# Mutating a minibinder against the bS18 alanine N-acetyltransferase

The target was [ribosomal protein bS18]-alanine N-acetyltransferase from Gammaproteobacteria, an enzyme that acetylates the N-terminus of a ribosomal protein.

Target sequence: MHEFDVPVVIAIERAGYGFPWSEGIFRDCLRVGYICRVVDVEGTMAGYGIMSTGAGEAHILNVCMREQFRGRGLARRLMLHLLERARAAGMREAFLEVRPSNTIAGHLYATLGFEKVGMRRGYYQAAQGREDAAVLRLSLDCGPN

The 73-residue starting binder: MKFTKKEIKEIKKLYRKVKKKRPEAFKGYDEKKLVKKLKKHLKEYGDKELVLKMFKLVFRIIEEPGINIYDSF

Modelled complex:
Amino acid sequence: MHEFDVPVVIAIERAGYGFPWSEGIFRDCLRVGYICRVVDVEGTMAGYGIMSTGAGEAHILNVCMREQFRGRGLARRLMLHLLERARAAGMREAFLEVRPSNTIAGHLYATLGFEKVGMRRGYYQAAQGREDAAVLRLSLDCGPN
Amino acid sequence: MKFTKKEIKEIKKLYRKVKKKRPEAFKGYDEKKLVKKLKKHLKEYGDKELVLKMFKLVFRIIEEPGINIYDSF
């Protein structure tokens, strides 16, 4: 991801979610050197992912696929790329939060080896109040075996 | 290179402010863990200004909760 990608990333973010990150957040992720990736399909941005690394931990902060590109395995490929970058950077664990109501994303994370290690009550905004976050963890040191 | 007491005090003050607003985001987390992570990041990056910016950015993200992956991948 480059600074020139940010306008398209913001359009995807705003179209995909009721509670989007601000433009300033995406630009600051680039400035601090977070791992920021875009998914390109024949010259069109299909989605993006943002991951922080440090202190032995990778945190997958935002992964989004544009609606017309969903159901093609692209999010799985992006996740595998991010996890490989985390391993290459020497991280021992990866963490993320996910809405329990997002059962398909939860299933994808389970197939990658993520396991639930906690809950954050009322973490996410929702149309009618708030939703909890499931906290998921993956060990990067020892792989599946 | 180390953080001064003033720098630690200021980031703790920001942490307390954000935790008061979003207590759910900090379940199981405390000021000892915060300081430990700050020091570990400084050892890894070797740049005090960068590490402070990284932590302040995380606090901004927590105040504006991100949207995670949807099932239509």

The site took in a target helix around Val32, a strand and turn at Thr53 to Ala55, aromatic loops bearing Tyr17, Trp21 and Tyr123, and a region framed by Val63, Glu97 and Tyr109. All structures and binding effects here were inferred by computation, not observed. Each candidate was made from the working design, the best so far, and compared with it.

## Candidate 1: H41Y

With H41Y made, the binder was predicted to bind the target better. The starting design could not be placed reliably, whereas this one had a defined pose, with Tyr41 in its second helix against the target's Gly54 and Ala55. Such small residues leave the backbone exposed, which may suit a broad aromatic ring. This became the working design.

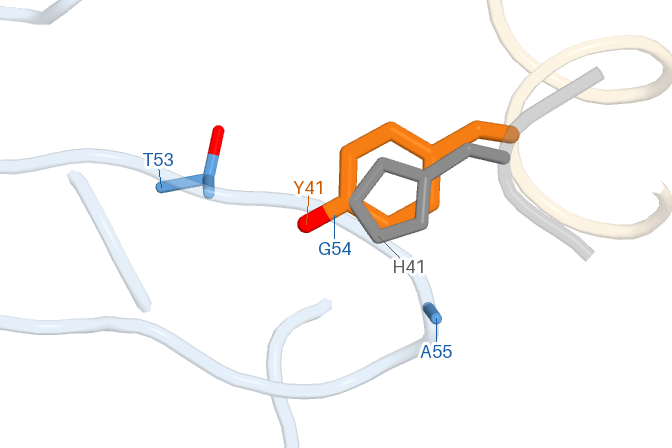
H41Y beside target Thr53, Gly54 and Ala55, with the old side chain gray, the new one orange and target residues blue. Here and below, any dashes link polar atoms that lie close in one sampled model; only those that persist from model to model count as bonds in the text.

## Candidate 2: Y41M

Y41M seemed to diminish predicted affinity. Methionine still lay against target Gly54 and Ala55, and binder Lys40 even gained a hydrogen bond to the Ala55 backbone. The contacts therefore did not explain the loss, though a flexible chain may cover this surface less well than a ring. Tyr41 stayed.

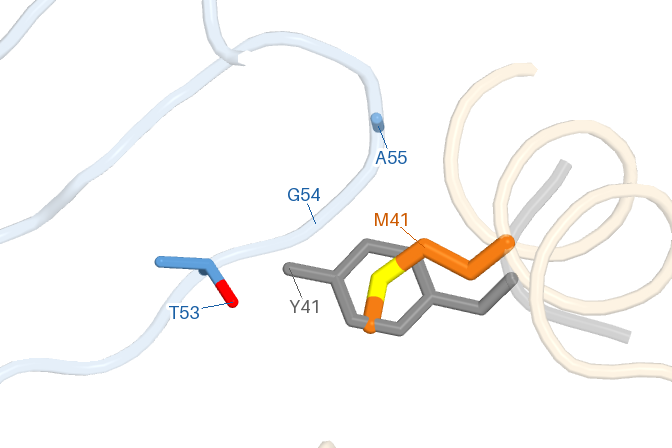
Y41M beside target Thr53, Gly54 and Ala55.

## Candidate 3: R22W, K40D and L57W

Once R22W, K40D and L57W were in the sequence, computed affinity was far lower, and no reliable pose remained. Previously, the binder's loop residue Arg22 had sat near target Arg130, Lys40 had touched target Ala55, and Leu57 in the third helix had nestled among target Asp28, Cys29, Val32 and Tyr34. Tryptophan may have been too bulky for that niche, but the three effects could not be separated. All were dropped.

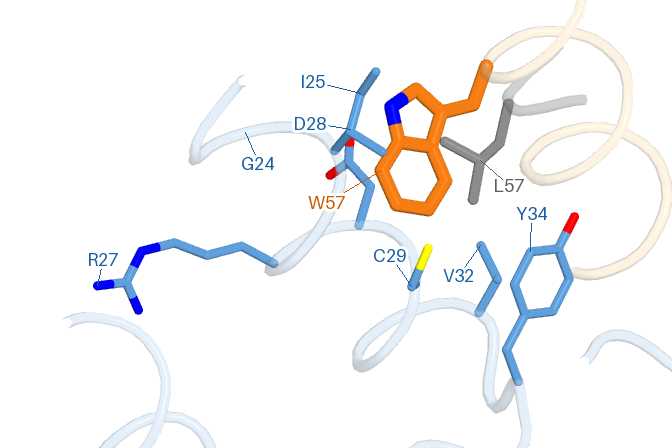
L57W laid onto the earlier design's pose, near target Asp28, Cys29, Val32 and Tyr34.

## Candidate 4: F73L

With F73L, the binder was expected to bind about equally well. Its terminal Phe73 had occupied a hydrophobic pocket formed by target Val63, Ala75, Ala105, Leu108 and Tyr109. Leucine touched Ile104 instead, and binder Asn68 lost its hydrogen bond to target Arg99. Why these losses cost so little was unclear. The working design kept phenylalanine.

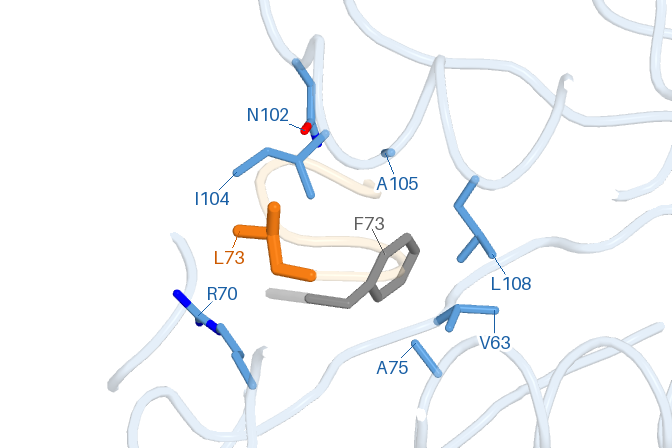
F73L among target Val63, Ala75, Ile104 and Leu108.

## Candidate 5: M54Q and N68P

M54Q with N68P seemed to enhance modelled affinity. In the binder's third helix, Met54 had simply rested on target Val32. Gln54 kept that contact, hydrogen-bonded to the Val32 backbone, and engaged target Tyr34 through packing and its own backbone. Glutamine offers roughly methionine's reach with a polar tip.

In the binder's C-terminal loop, Pro68 exchanged asparagine's hydrogen bonds with target Tyr17 and Arg99 for packing against Tyr123, perhaps also stiffening the loop. Elsewhere, binder Tyr41, Pro65 and Ile69 gained contacts with target Thr53, Gln125 and Ile60, respectively. Both mutations were carried forward, and neither could be credited alone.

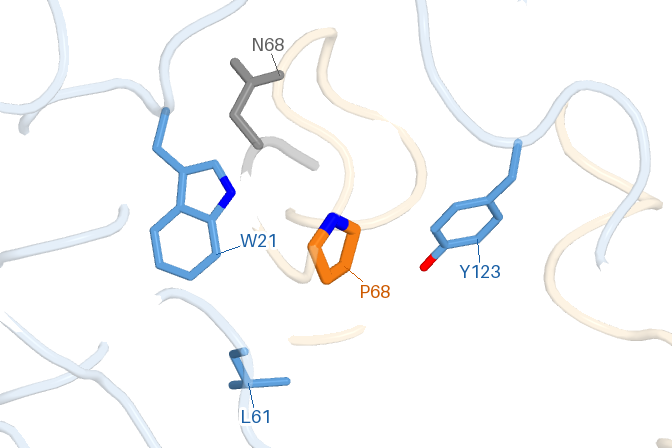
N68P near target Trp21, Leu61 and Tyr123, with the old binder laid onto the new pose.

## Candidate 6: K53S, Q54A and Y70L

Once K53S, Q54A and Y70L were present, predicted affinity was far lower, and the binder's placement became uncertain. Its Lys53 had only grazed target Val32, but Gln54 had hydrogen-bonded there. The loop residue Tyr70 had lain against target Tyr17, Trp21 and Asn62 while bonding to the Phe19 backbone. Removing both polar anchors may have been too much. The candidate was discarded.

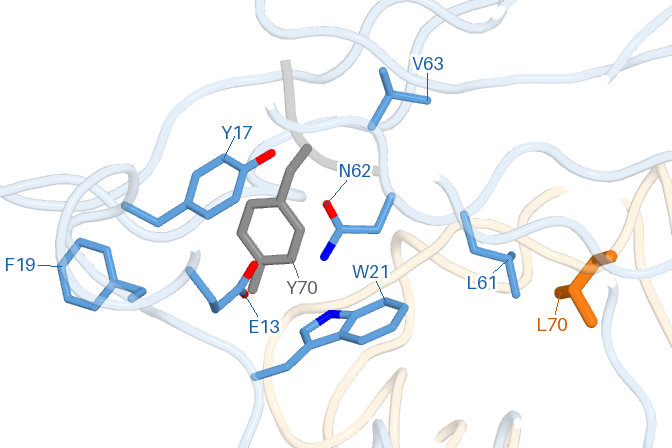
Y70L laid onto the earlier design's pose, near target Tyr17, Phe19, Trp21 and Asn62.

## Candidate 7: Y70L and F73L

With Y70L and F73L, the binder was predicted to bind about as well as before. The pose shifted, putting Leu70 on target Val63 and Leu73 on target Leu108, while binder Ile69 left target Ile60 and Glu97. Since Y70L was tolerated here, the preceding collapse probably involved K53S or Q54A. Neither leucine was adopted.

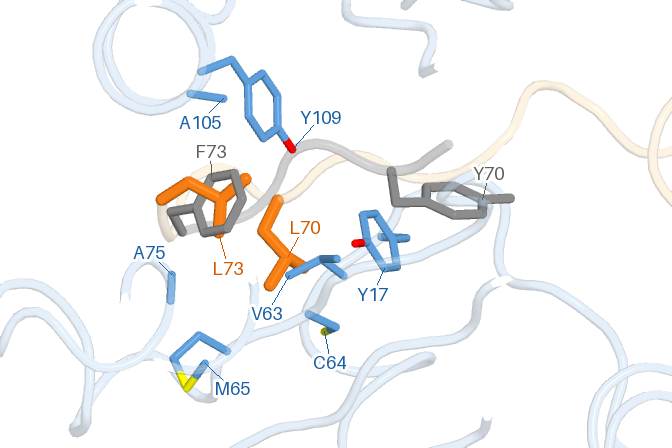
Y70L and F73L near target Tyr17, Val63 and Tyr109, with the old binder laid onto the new pose.

## Candidate 8: R22K

R22K seemed to leave computed affinity essentially intact. Lysine, like arginine, put a positive charge near target Arg130, so any repulsion presumably persisted. Binder Glu24 gained hydrogen bonds with target Arg120 and Arg121 but left Tyr123, and binder Ile69 lost some packing. Arg22 was retained.

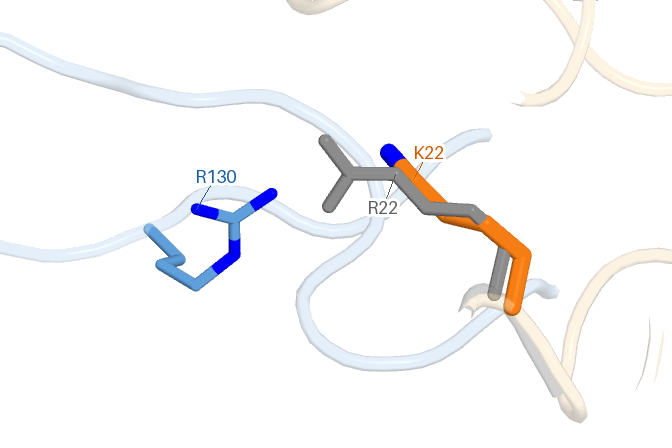
R22K beside target Arg130.

## Candidate 9: S72F and F73T

Once S72F and F73T were in place, expected affinity was about unchanged. Binder Ser72 had hydrogen-bonded with target Met65 and Arg70, whereas Phe72 only leaned on Arg70. Thr73 met target Ile104 instead of filling the pocket. New packing of binder Leu57 on target Ile25, and binder Pro65 on target Trp21, may have compensated. The pair was not kept.

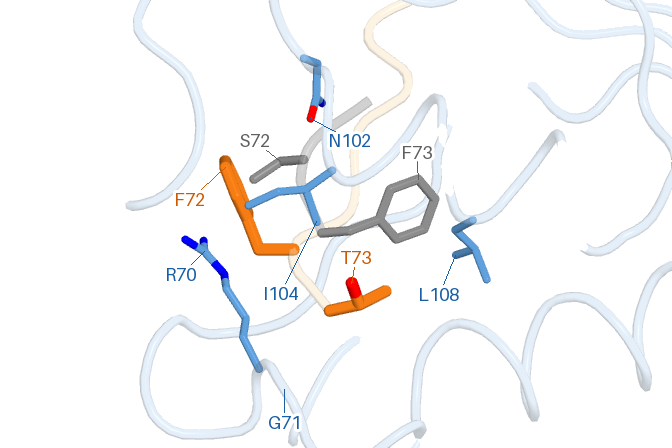
S72F and F73T near target Arg70, Ile104 and Leu108, with the old binder laid onto the new pose.

## Candidate 10: Y41Q and Y70M

With Y41Q and Y70M, the binder was predicted to bind far worse, and its pose was no longer trustworthy. One lost ring had covered target Thr53 to Ala55, and the other had met target Tyr17, Trp21 and Asn62. Earlier results made binder position 41 the likelier cause, though this pair could not prove it. Both were rejected.

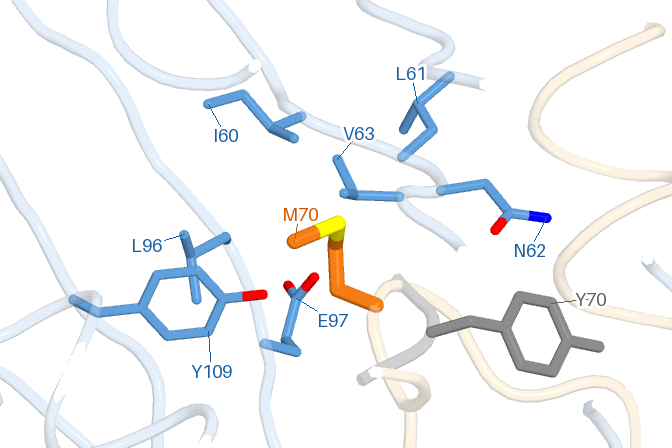
Y70M near target Asn62, Val63, Glu97 and Tyr109.

## Candidate 11: E44D, I67G and Y70A

E44D, I67G and Y70A together seemed to enhance predicted affinity. In the binder's second helix, Asp44 preserved a hydrogen bond to the target's Ala55 backbone but no longer touched Gly54. In the loop, Ile67 had scarcely reached target Trp21, whereas Gly67 bonded to it through its backbone.

Binder Ala70 gave up tyrosine's contacts, settled on target Val63, and used its backbone to hydrogen-bond with target Glu97 and Tyr109. Binder Glu64 also engaged target Trp21 and Ser22, although binder Pro65 and Ile69 lost some contacts. Smaller side chains plausibly let the loop's backbone approach the target more closely. All three mutations entered the working design, their separate contributions unknown.

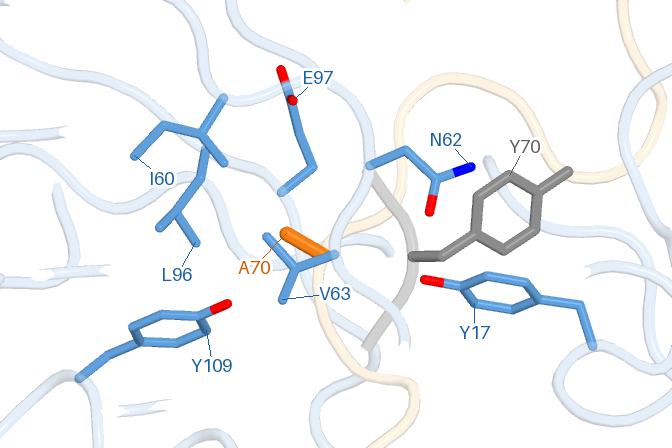
Y70A among target Tyr17, Val63, Glu97 and Tyr109.

## Candidate 12: E24L, I69V and F73D

Once E24L, I69V and F73D were introduced, modelled affinity was far lower. In the binder's loops, Leu24 lost a backbone hydrogen bond to target Arg120, and the shorter Val69 no longer reached target Arg99. Asp73 left the hydrophobic pocket for target Arg70 and Ile104. Burying a carboxylate is costly, but leucine and threonine had also left without evident penalty, so the charge or the accompanying mutations may have mattered more than the vacancy. None was retained.

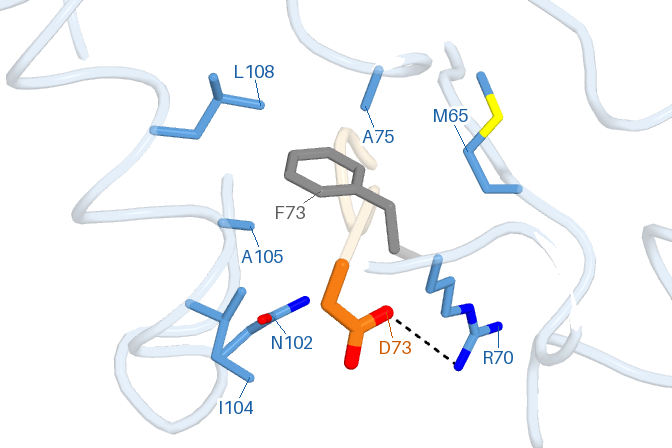
F73D near target Met65, Arg70, Ile104 and Leu108.

## Candidate 13: P68N and D71N

With P68N and D71N, the binder was expected to bind about equally well. Its Asn68 still touched target Tyr123 and added a backbone hydrogen bond to Trp21. Binder Asn71 lost aspartate's bond to target Arg99 but found Tyr17 and Tyr109, while binder Glu64 lost contacts at target Trp21 and Ser22. The exchanges apparently balanced, so proline looked dispensable in this setting. The working design stood.

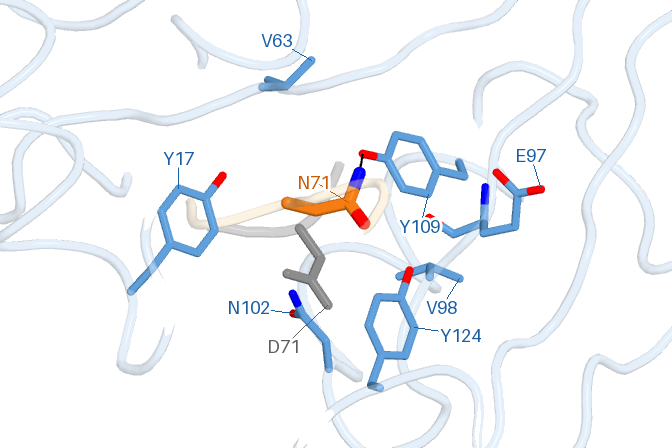
D71N among target Tyr17, Val98, Asn102 and Tyr109.

## Candidate 14: Y45V and I61V

Y45V with I61V seemed to diminish computed affinity sharply. Tyr45, in the binder's second helix, had hydrogen-bonded to both the backbone and side chain of target Thr53. Valine, short and without a hydroxyl, made no lasting contact, and binder Tyr41 also lost Thr53. In the third helix, Val61 preserved isoleucine's contacts with target Trp21 and Ile25. Y45V was thus the more plausible cause, though it was not tested alone. Both were dropped.

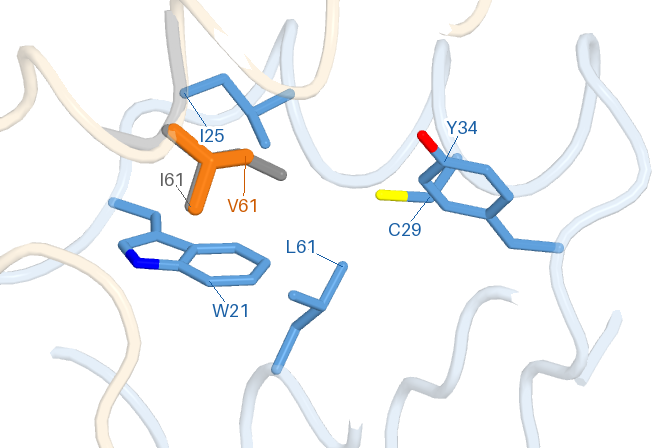
I61V near target Trp21, Ile25 and Cys29.

## Candidate 15: R22P, A70L and D71S

Once R22P, A70L and D71S were in the sequence, predicted affinity was lower. Binder Pro22 removed the like charge near target Arg130, but also arginine's hydrogen bond to the target's Tyr123 backbone. Leu70 moved toward target Tyr17, Trp21 and Asn62, trading its backbone bonds with Glu97 and Tyr109 for others. Binder Ser71 lost the bond to target Arg99. No single cause emerged from so many exchanges, and the candidate was set aside.

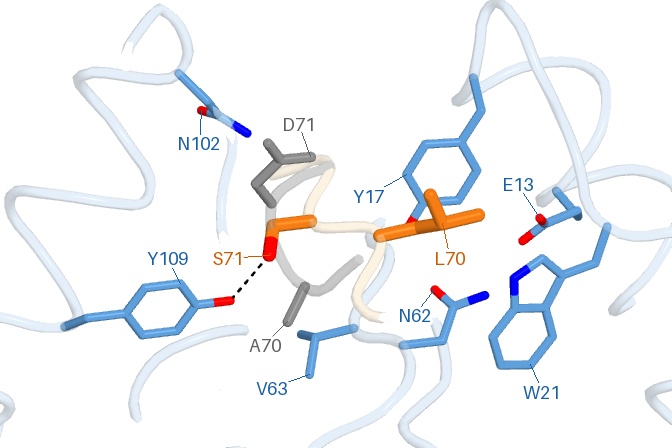
A70L and D71S near target Tyr17, Trp21, Asn102 and Tyr109.

## Candidate 16: D44E

With D44E, the binder was predicted to bind about as well. Glutamate regained contact with target Gly54 and kept the bond to the Ala55 backbone, while binder Pro65 lost hold of target Gln125. This lone reversal suggested that candidate 11 owed its gain to I67G, Y70A or both. Asp44 remained.

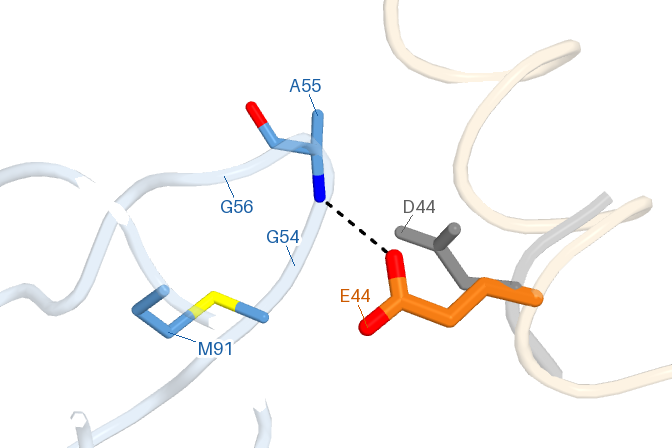
D44E beside target Gly54, Ala55 and Gly56.

## Candidate 17: K40V, D44E and S72A

K40V, D44E and S72A seemed to leave modelled affinity roughly intact. Binder Val40 and Glu44 both maintained contact with target Ala55. Lacking a hydroxyl, binder Ala72 lost the side-chain bonds to target Gly16 and Arg70. Its backbone stayed paired with target Met65, though not Val63, which may have sufficed. These mutations were not carried forward.

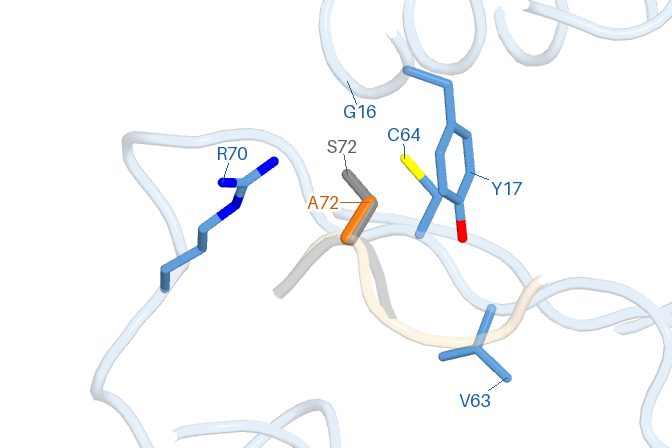
S72A near target Gly16, Tyr17, Cys64 and Arg70.

## The best design and what the target favored

Candidate 11 was the best overall, predicted to bind far better than the start and with a confidently modelled interface. It carried H41Y, E44D, M54Q, I67G, N68P and Y70A.

Final sequence: MKFTKKEIKEIKKLYRKVKKKRPEAFKGYDEKKLVKKLKKYLKDYGDKELVLKQFKLVFRIIEEPGGPIADSF

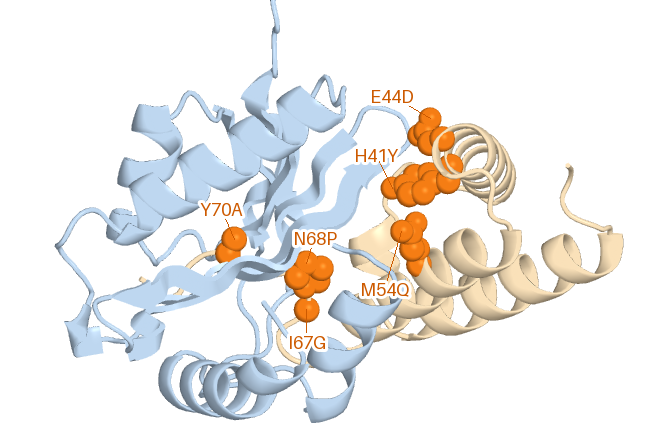
The whole final complex, with the target pale blue, the binder pale orange and side chains that differ from the start as orange spheres.

On the binder's second helix, the predictions favored tyrosines at 41 and 45, one covering target Thr53 to Ala55 and the other hydrogen-bonding to Thr53. Position 41 had the clearest evidence, and either acid served at 44. On the third helix, they favored glutamine at 54 beside target Val32 and Tyr34, with medium-sized aliphatic residues at 57 and 61. Salt bridges from binder Lys37 and Arg60 to target Glu57 and Asp28, respectively, were modelled but never varied.

In the binder's C-terminal loop, the predictions favored small residues at 67 and 70, taken together, with the backbone supplying hydrogen bonds. Phenylalanine at 73 filled the hydrophobic pocket, although smaller uncharged residues were tolerated.

The predictions argued against losing the binder's ring at 41. Less directly, because the mutations came in groups, they also warned against valine at 45, alanine at 54, tryptophan at 57 and a negative side chain at 73.